# Binding a strand edge and a helix on an M20 metallopeptidase

An exposed strand edge offers backbone hydrogen bonds, but water satisfies these too, so a binder usually must also bury nonpolar surface. That was the problem at this site on an M20 family metallopeptidase from Bacillaceae, where a strand lay beside a helix bearing both polar and nonpolar side chains. All structures and binding effects here were computed, not observed.

Target: MARKSTTLTELNAIMKRCSEISAVRYVSPTIHPGFKIVVAIDLHTSQGTKQFTITNNPDENFELTKAVNEYLDGLEAVK

Starting minibinder, 82 residues: SEEEEFPGELEIEIPEDLDSEEEALKEAEKFLKKNVSKSDAKEILSFIKIALKMLRENAPKGKAIIRFSLKTGLVKFRFEKA

Co-folded model of the target and the binder:
């Protein structure tokens, strides 16, 4: 299993951040029904569509929350 | 693959209007309770409400589209600004 699963609290923080960034047009999370695993987060932004998923990532240290926040950092830096 | 025999697919649009939101959330709750545990349905509904509230603080006309697929066992959301 991935080292850390994205919790609902972390997902809510991502949602809040995305709502505040004007370059983000929509956010599409995918969740396992038990809320044990956030499987993917798709972002549609001014730079295009970016998908973050745990199921196709070979890096065992991959953290979905970290990857998304780094991408958002980049979007804000372009202003 | 017949559309009527693909019962795990549900699409619910939750508009900005409070009365329409309440109706849509009741429909979502009814569908979720048939397909996941009652505890999981509660958590999903709570997430939807929180996410929409945050979305609308910055995009007052924001909406959500909920797509639930039992075929994959996953729930996909789409929260749109505008």
């Amino acid at each position: 299993m991935a080292r850390k699963s994205t919790t609902l609290t972390e997902l809510n923080a991502i949602m809040k951040r995305c709502s505040e960034i004007s370059a983000v047009r929509y956010v599409s999370p995918t969740i396992h029904p038990g809320f044990k695993i956030v499987v993917a987060i798709d972002l549609h932004t001014s730079q295009g569509t970016k998908q973050f998923t745990i199921t196709n990532n070979p890096d065992e240290n991959f953290e979905l929350t970290k990857a998304v926040n780094e991408y958002l950092d980049g979007l804000e830096a372009v202003k | 693959s017949e559309e009527e025999e693909f019962p795990g697919e549900l699409e619910i649009e939750i508009p900005e209007d409070l009365d329409s939101e309440e109706e849509a959330l009741k429909e979502a709750e009814k569908f979720l309770k048939k397909n996941v545990s009652k505890s999981d349905a509660k958590e999903i509904l709570s997430f939807i409400k929180i996410a929409l509230k945050m979305l609308r603080e910055n995009a007052p006309k924001g909406k959500a589209i909920i797509r639930f697929s039992l075929k994959t066992g996953l729930v996909k959301f789409r929260f749109e600004k505008a």

The binder's third strand paired with the target strand from R25 to I31, and its second helix lay against the target helix spanning L8 to S19. Each step modified the reference, meaning the best design so far. Substituted positions always belong to the binder.

## Step 1

The second helix changed from I to V at position 44, F to L at 47 and N to H at 58. I44 had grazed target P33, F47 had covered target L8, L11, N12, M15 and I31, and N58 had hydrogen-bonded to target S19 and touched E20.

The variant was predicted to bind far more tightly and became the reference. V44 and L47 both met target P33, with L47 retaining L8 and I31. H58 hydrogen-bonded to target N12 and lay against M15 and K16. The helix probably fitted better, though no single substitution could be credited.

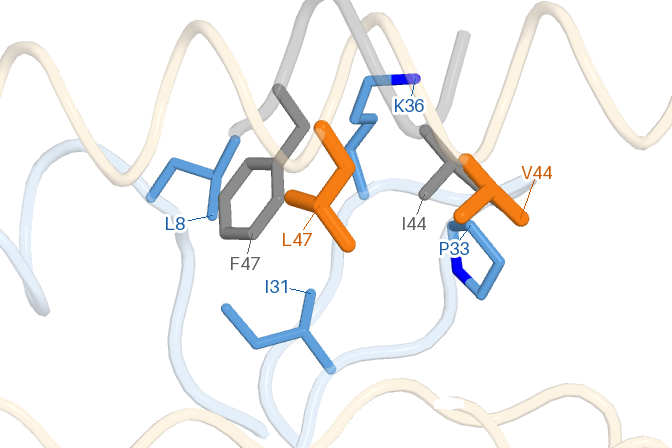
F to L at 47 and I to V at 44, with old side chains gray, new ones orange, and target L8, I31, P33 and K36 blue. Throughout, dashed lines are the polar contacts of just the one model drawn; a bond that most other predictions lack is treated as absent in the text.

## Step 2

The substitutions were E to Q at position 2, L to E at 55 and E to D at 57. E2 had no lasting contact, while L55 and E57 had brushed target M15 and N12, respectively.

Together they were predicted to destabilize the complex greatly. None of the new residues engaged the target, and binder M54 and K81 lost contacts with its helix. Replacing leucine with a charge may have disturbed the binder's own packing.

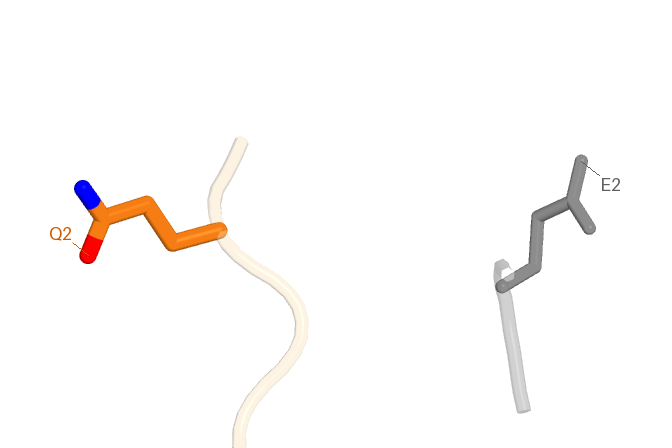
E to Q at 2, with no target residue nearby.

## Step 3

This step combined L to I at position 25, E to K at 29 and V to L at 75. Only V75 had been engaged, pairing with the backbone of target I31 and touching P33.

Much weaker binding was predicted. L75 kept those contacts and added packing against target I31, but the binder shifted. Leucine, longer and less suited to strands than valine, may have crowded the junction.

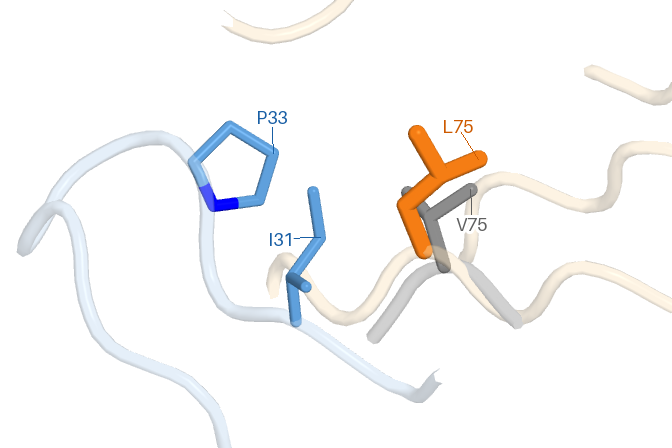
V to L at 75, beside target I31 and P33.

## Step 4

Here V to L at position 75 accompanied E to R at 2 and A to F at 59. Again, only V75 had held the target, at I31 and P33.

The design was predicted to bind far more weakly. The binder moved, L75 lost target P33, and F59 lay against target R25 and Y26. L75, shared with step 3, was the likeliest cause, although it was never tested alone.

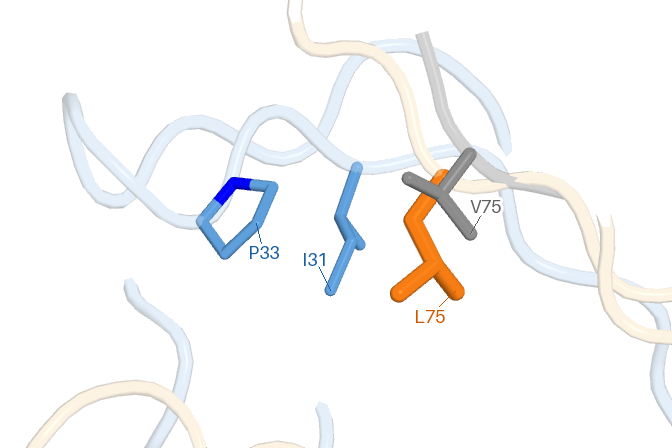
V to L at 75, with target I31 and P33.

## Step 5

E to L was introduced at positions 2, 57 and 80. E2 had been free of the target, E57 had skimmed target N12, and E80 target Y26.

The prediction was a strongly destabilized complex. No new leucine found a partner, and the binder slid, taking its L47 off target L8. The added nonpolar surface apparently buried nothing useful.

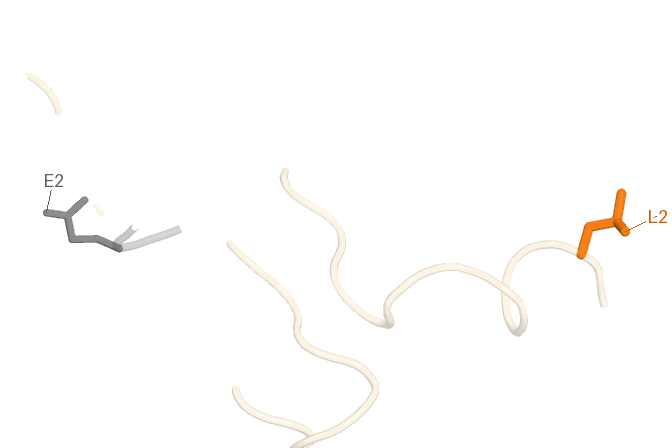
E to L at 2, with no target residue in range.

## Step 6

Next came E to I at position 4, E to A at 21 and K to R at 26, all previously without steady target contact.

Predicted binding was essentially unchanged, and the reference stayed. I4 only grazed target Q51, suggesting that these positions were peripheral.

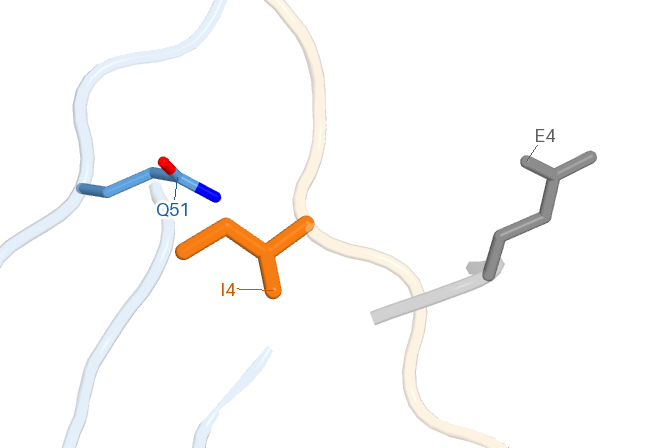
E to I at 4, near target Q51.

## Step 7

The changes were S to K at position 39, E to D at 43 and K to G at 61. Only E43 had touched the target, at P33 and G34.

The complex was predicted to be about as stable as before, so none was kept. D43 preserved those contacts and added a backbone hydrogen bond with target K36, without evident net benefit.

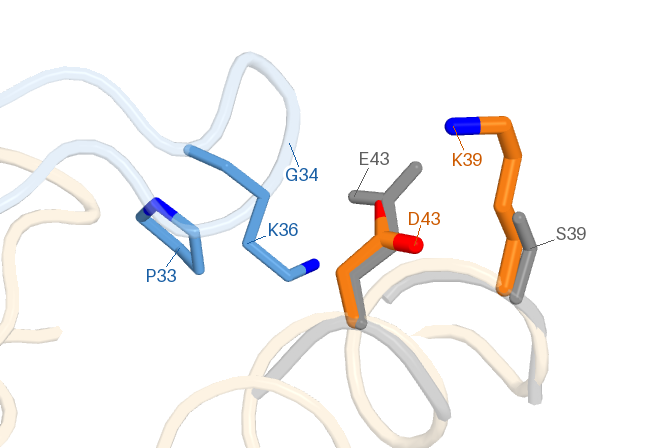
E to D at 43 and S to K at 39, with target P33, G34 and K36.

## Step 8

S to E at position 20 was paired with L to I at 74. S20 had lain outside the interface, whereas L74 had rested on target T30 and H32.

This pair was predicted to destabilize the complex severely. The binder docked differently, and I74 scarcely reached target T30, I31 and H32. Branching nearer the backbone probably spoiled the fit.

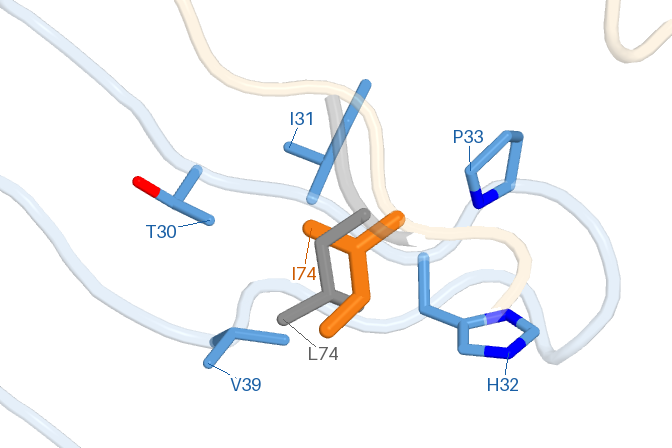
L to I at 74, with target T30, I31, H32, P33 and V39.

## Step 9

This variant carried E to V at position 2 and E to N at 43. Only E43 had made contact, with target P33 and G34.

Predicted binding hardly moved, and the reference was retained. N43 touched the same residues, so that contact seemed not to require a charge.

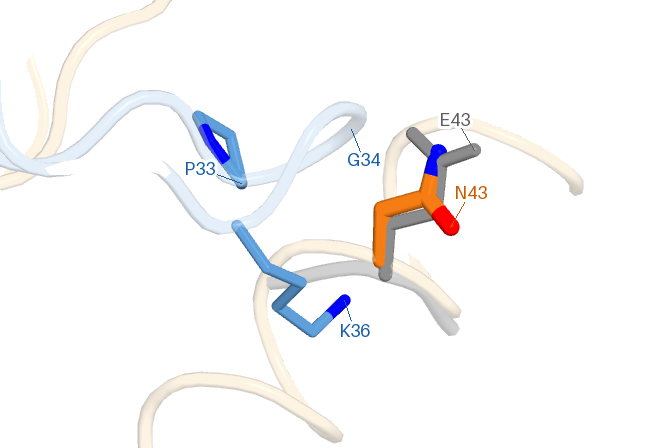
E to N at 43, beside target P33, G34 and K36.

## Step 10

V to I at position 44 restored the starting residue, alongside M to L at 54. V44 had contacted target P33, and M54 target L11, N12 and M15.

The result was predicted to bind more weakly. Both positions kept their partners, although binder K81 lost its packing against target S19. The contacts offered little explanation.

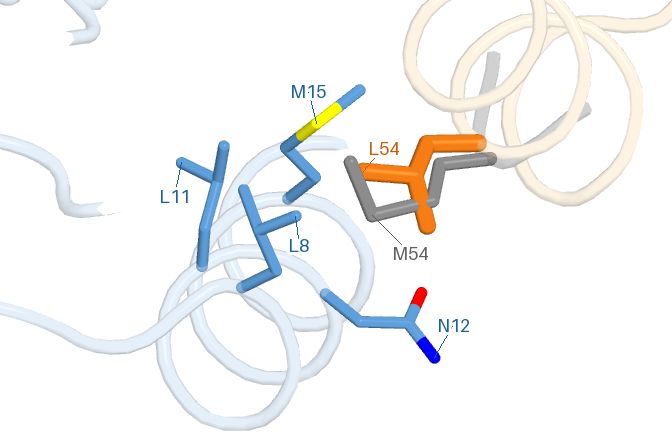
M to L at 54, among target L8, L11, N12 and M15.

## Step 11

The substitutions were I to E at position 50, L to F at 55 and F to Y at 77. I50 had touched target K36, and L55 had grazed target M15. F77 had made backbone bonds with target S28 and P29 while covering P29 and I31.

A large destabilization was predicted. Y77 kept those contacts, F55 found none, and E50 met target L8 and formed a salt bridge with K36. Burying polar groups at 50 and 77 may have cost more than the bridge returned.

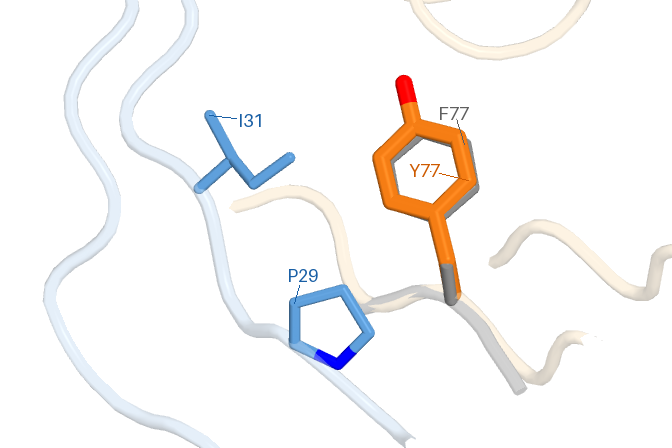
F to Y at 77, against target P29 and I31.

## Step 12

E to M at position 43 came with F to P at 79. E43 had touched target P33 and G34. F79 had covered target M15 and P29 and paired with the V27 backbone.

Binding was predicted to be far weaker. The binder shifted, leaving M43 on target L8 and P79 on target Y26. Proline lacks a backbone NH and probably disrupted the strand pairing, besides removing the aromatic ring.

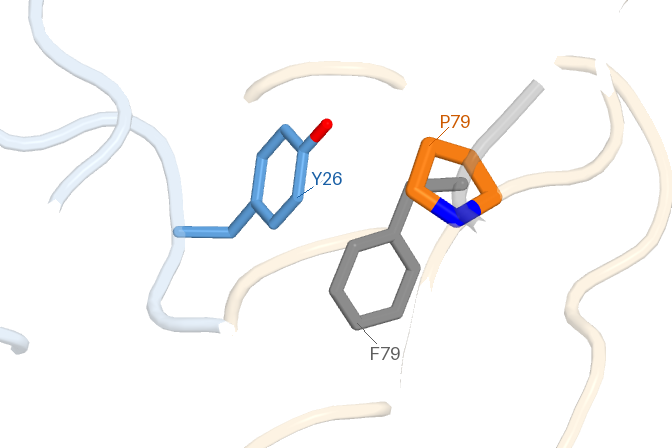
F to P at 79, near target Y26.

## Step 13

This step joined E to D at position 43 with A to F at 59. E43 had lain against target P33 and G34, and A59 had no steady partner.

The combination was predicted to stabilize the complex and became the reference. D43 again added a backbone bond with target K36, F59 settled against target M15, C18, S19 and V27, and binder K81 paired with the backbone of target R25.

Given the neutral step 7, the ring filling the space between helix and strand was the likelier contributor. In step 4 it had landed elsewhere, so its value presumably depended on how the binder sat.

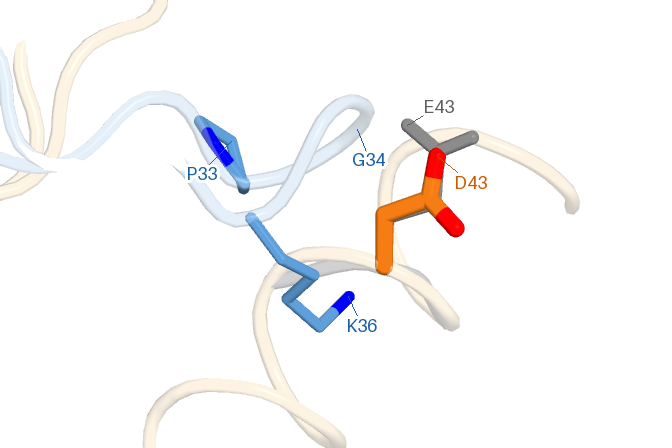
E to D at 43, with target P33, G34 and K36.

## Step 14

The changes were F to L at position 59, V to A at 75 and F to M at 79. F59 had bridged the target's helix and strand, V75 had touched target P33, and F79 target M15 and P29.

The variant was predicted to bind much more weakly. M79 kept its partners, but L59 merely brushed target S19, and A75 lost target P33 while retaining its backbone bond. The smaller side chains likely left gaps.

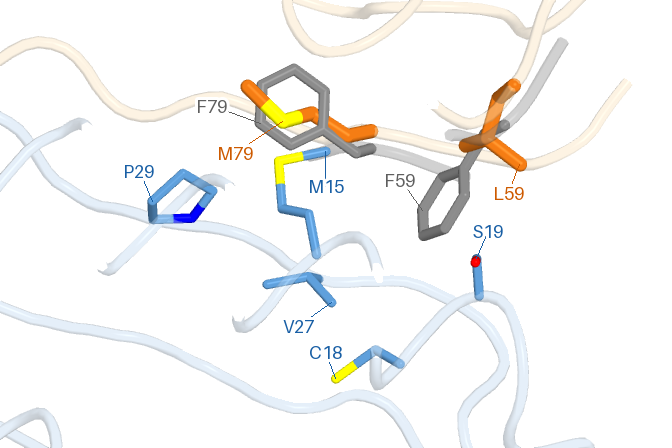
F to M at 79 and F to L at 59, with target M15, C18, S19, V27 and P29.

## Step 15

Next were I to V at position 50, F to H at 59 and F to L at 77. In this reference I50 had touched target L8, F59 the target patch around C18, and F77 target P29 and I31.

These were predicted to destabilize the complex markedly. L77 retained its packing, but V50 hardly reached target L8, and H59 kept only target S19. Reduced nonpolar burial was a plausible cause.

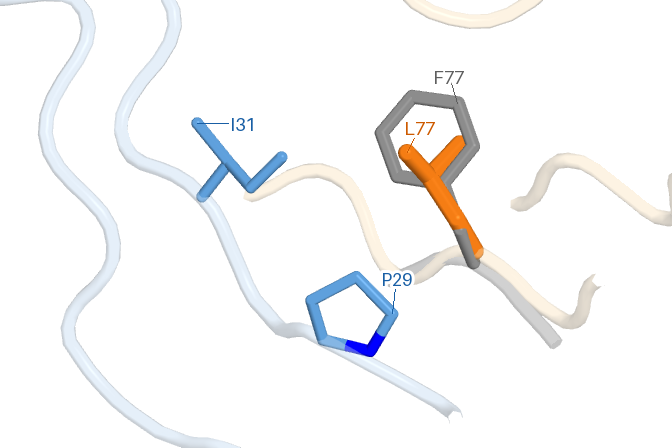
F to L at 77, beside target P29 and I31.

## Step 16

E to R at position 3 accompanied K to H at 81. E3 had no stable contact. K81 had hydrogen-bonded to the backbones of target C18, I21, V24 and R25, and lain against S19 and R25.

The prediction was far weaker binding. H81 kept only packing against target R25, and binder F59 lost target M15, C18 and V27. Histidine probably could not reach the carbonyls that lysine's long, charged side chain had satisfied.

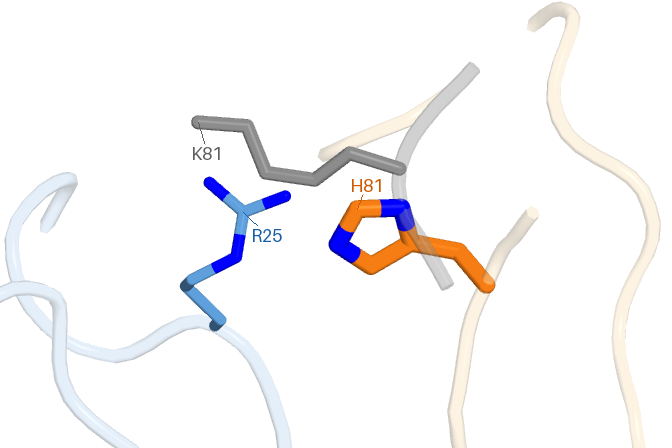
K to H at 81, next to target R25.

## What this target wants

The best design came from step 13 and was predicted to bind far more tightly than the start. It carried D43, V44, L47, H58 and F59.

Final sequence: SEEEEFPGELEIEIPEDLDSEEEALKEAEKFLKKNVSKSDAKDVLSLIKIALKMLREHFPKGKAIIRFSLKTGLVKFRFEKA

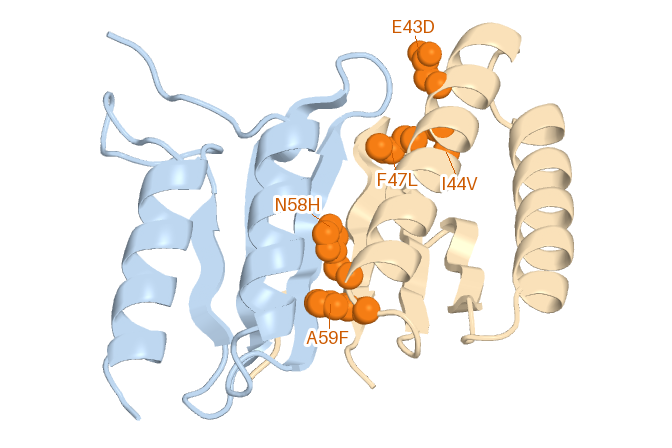
The final complex, with the target pale blue, the binder pale orange and side chains differing from the start as orange spheres.

The predictions favored a binder strand paired with target R25, V27, P29 and I31, carrying closely fitted nonpolar side chains: L74, V75, F77 and F79. Beyond it, they favored lysine at 81 to reach the target's backbone carbonyls, and a large nonpolar ring at 59 between the target's helix and strand.

Along the binder's second helix, the preferred set was nonpolar V44, L47, I50 and M54, with H58 hydrogen-bonding to target N12. Position 43 accepted E, D or N.

Because substitutions came in groups, individual cautions remained inferences. The predictions disfavored designs with proline in the pairing strand, altered branching or size at 74 and 75, smaller residues at 59, histidine at 81, or added charge at 50 and 55.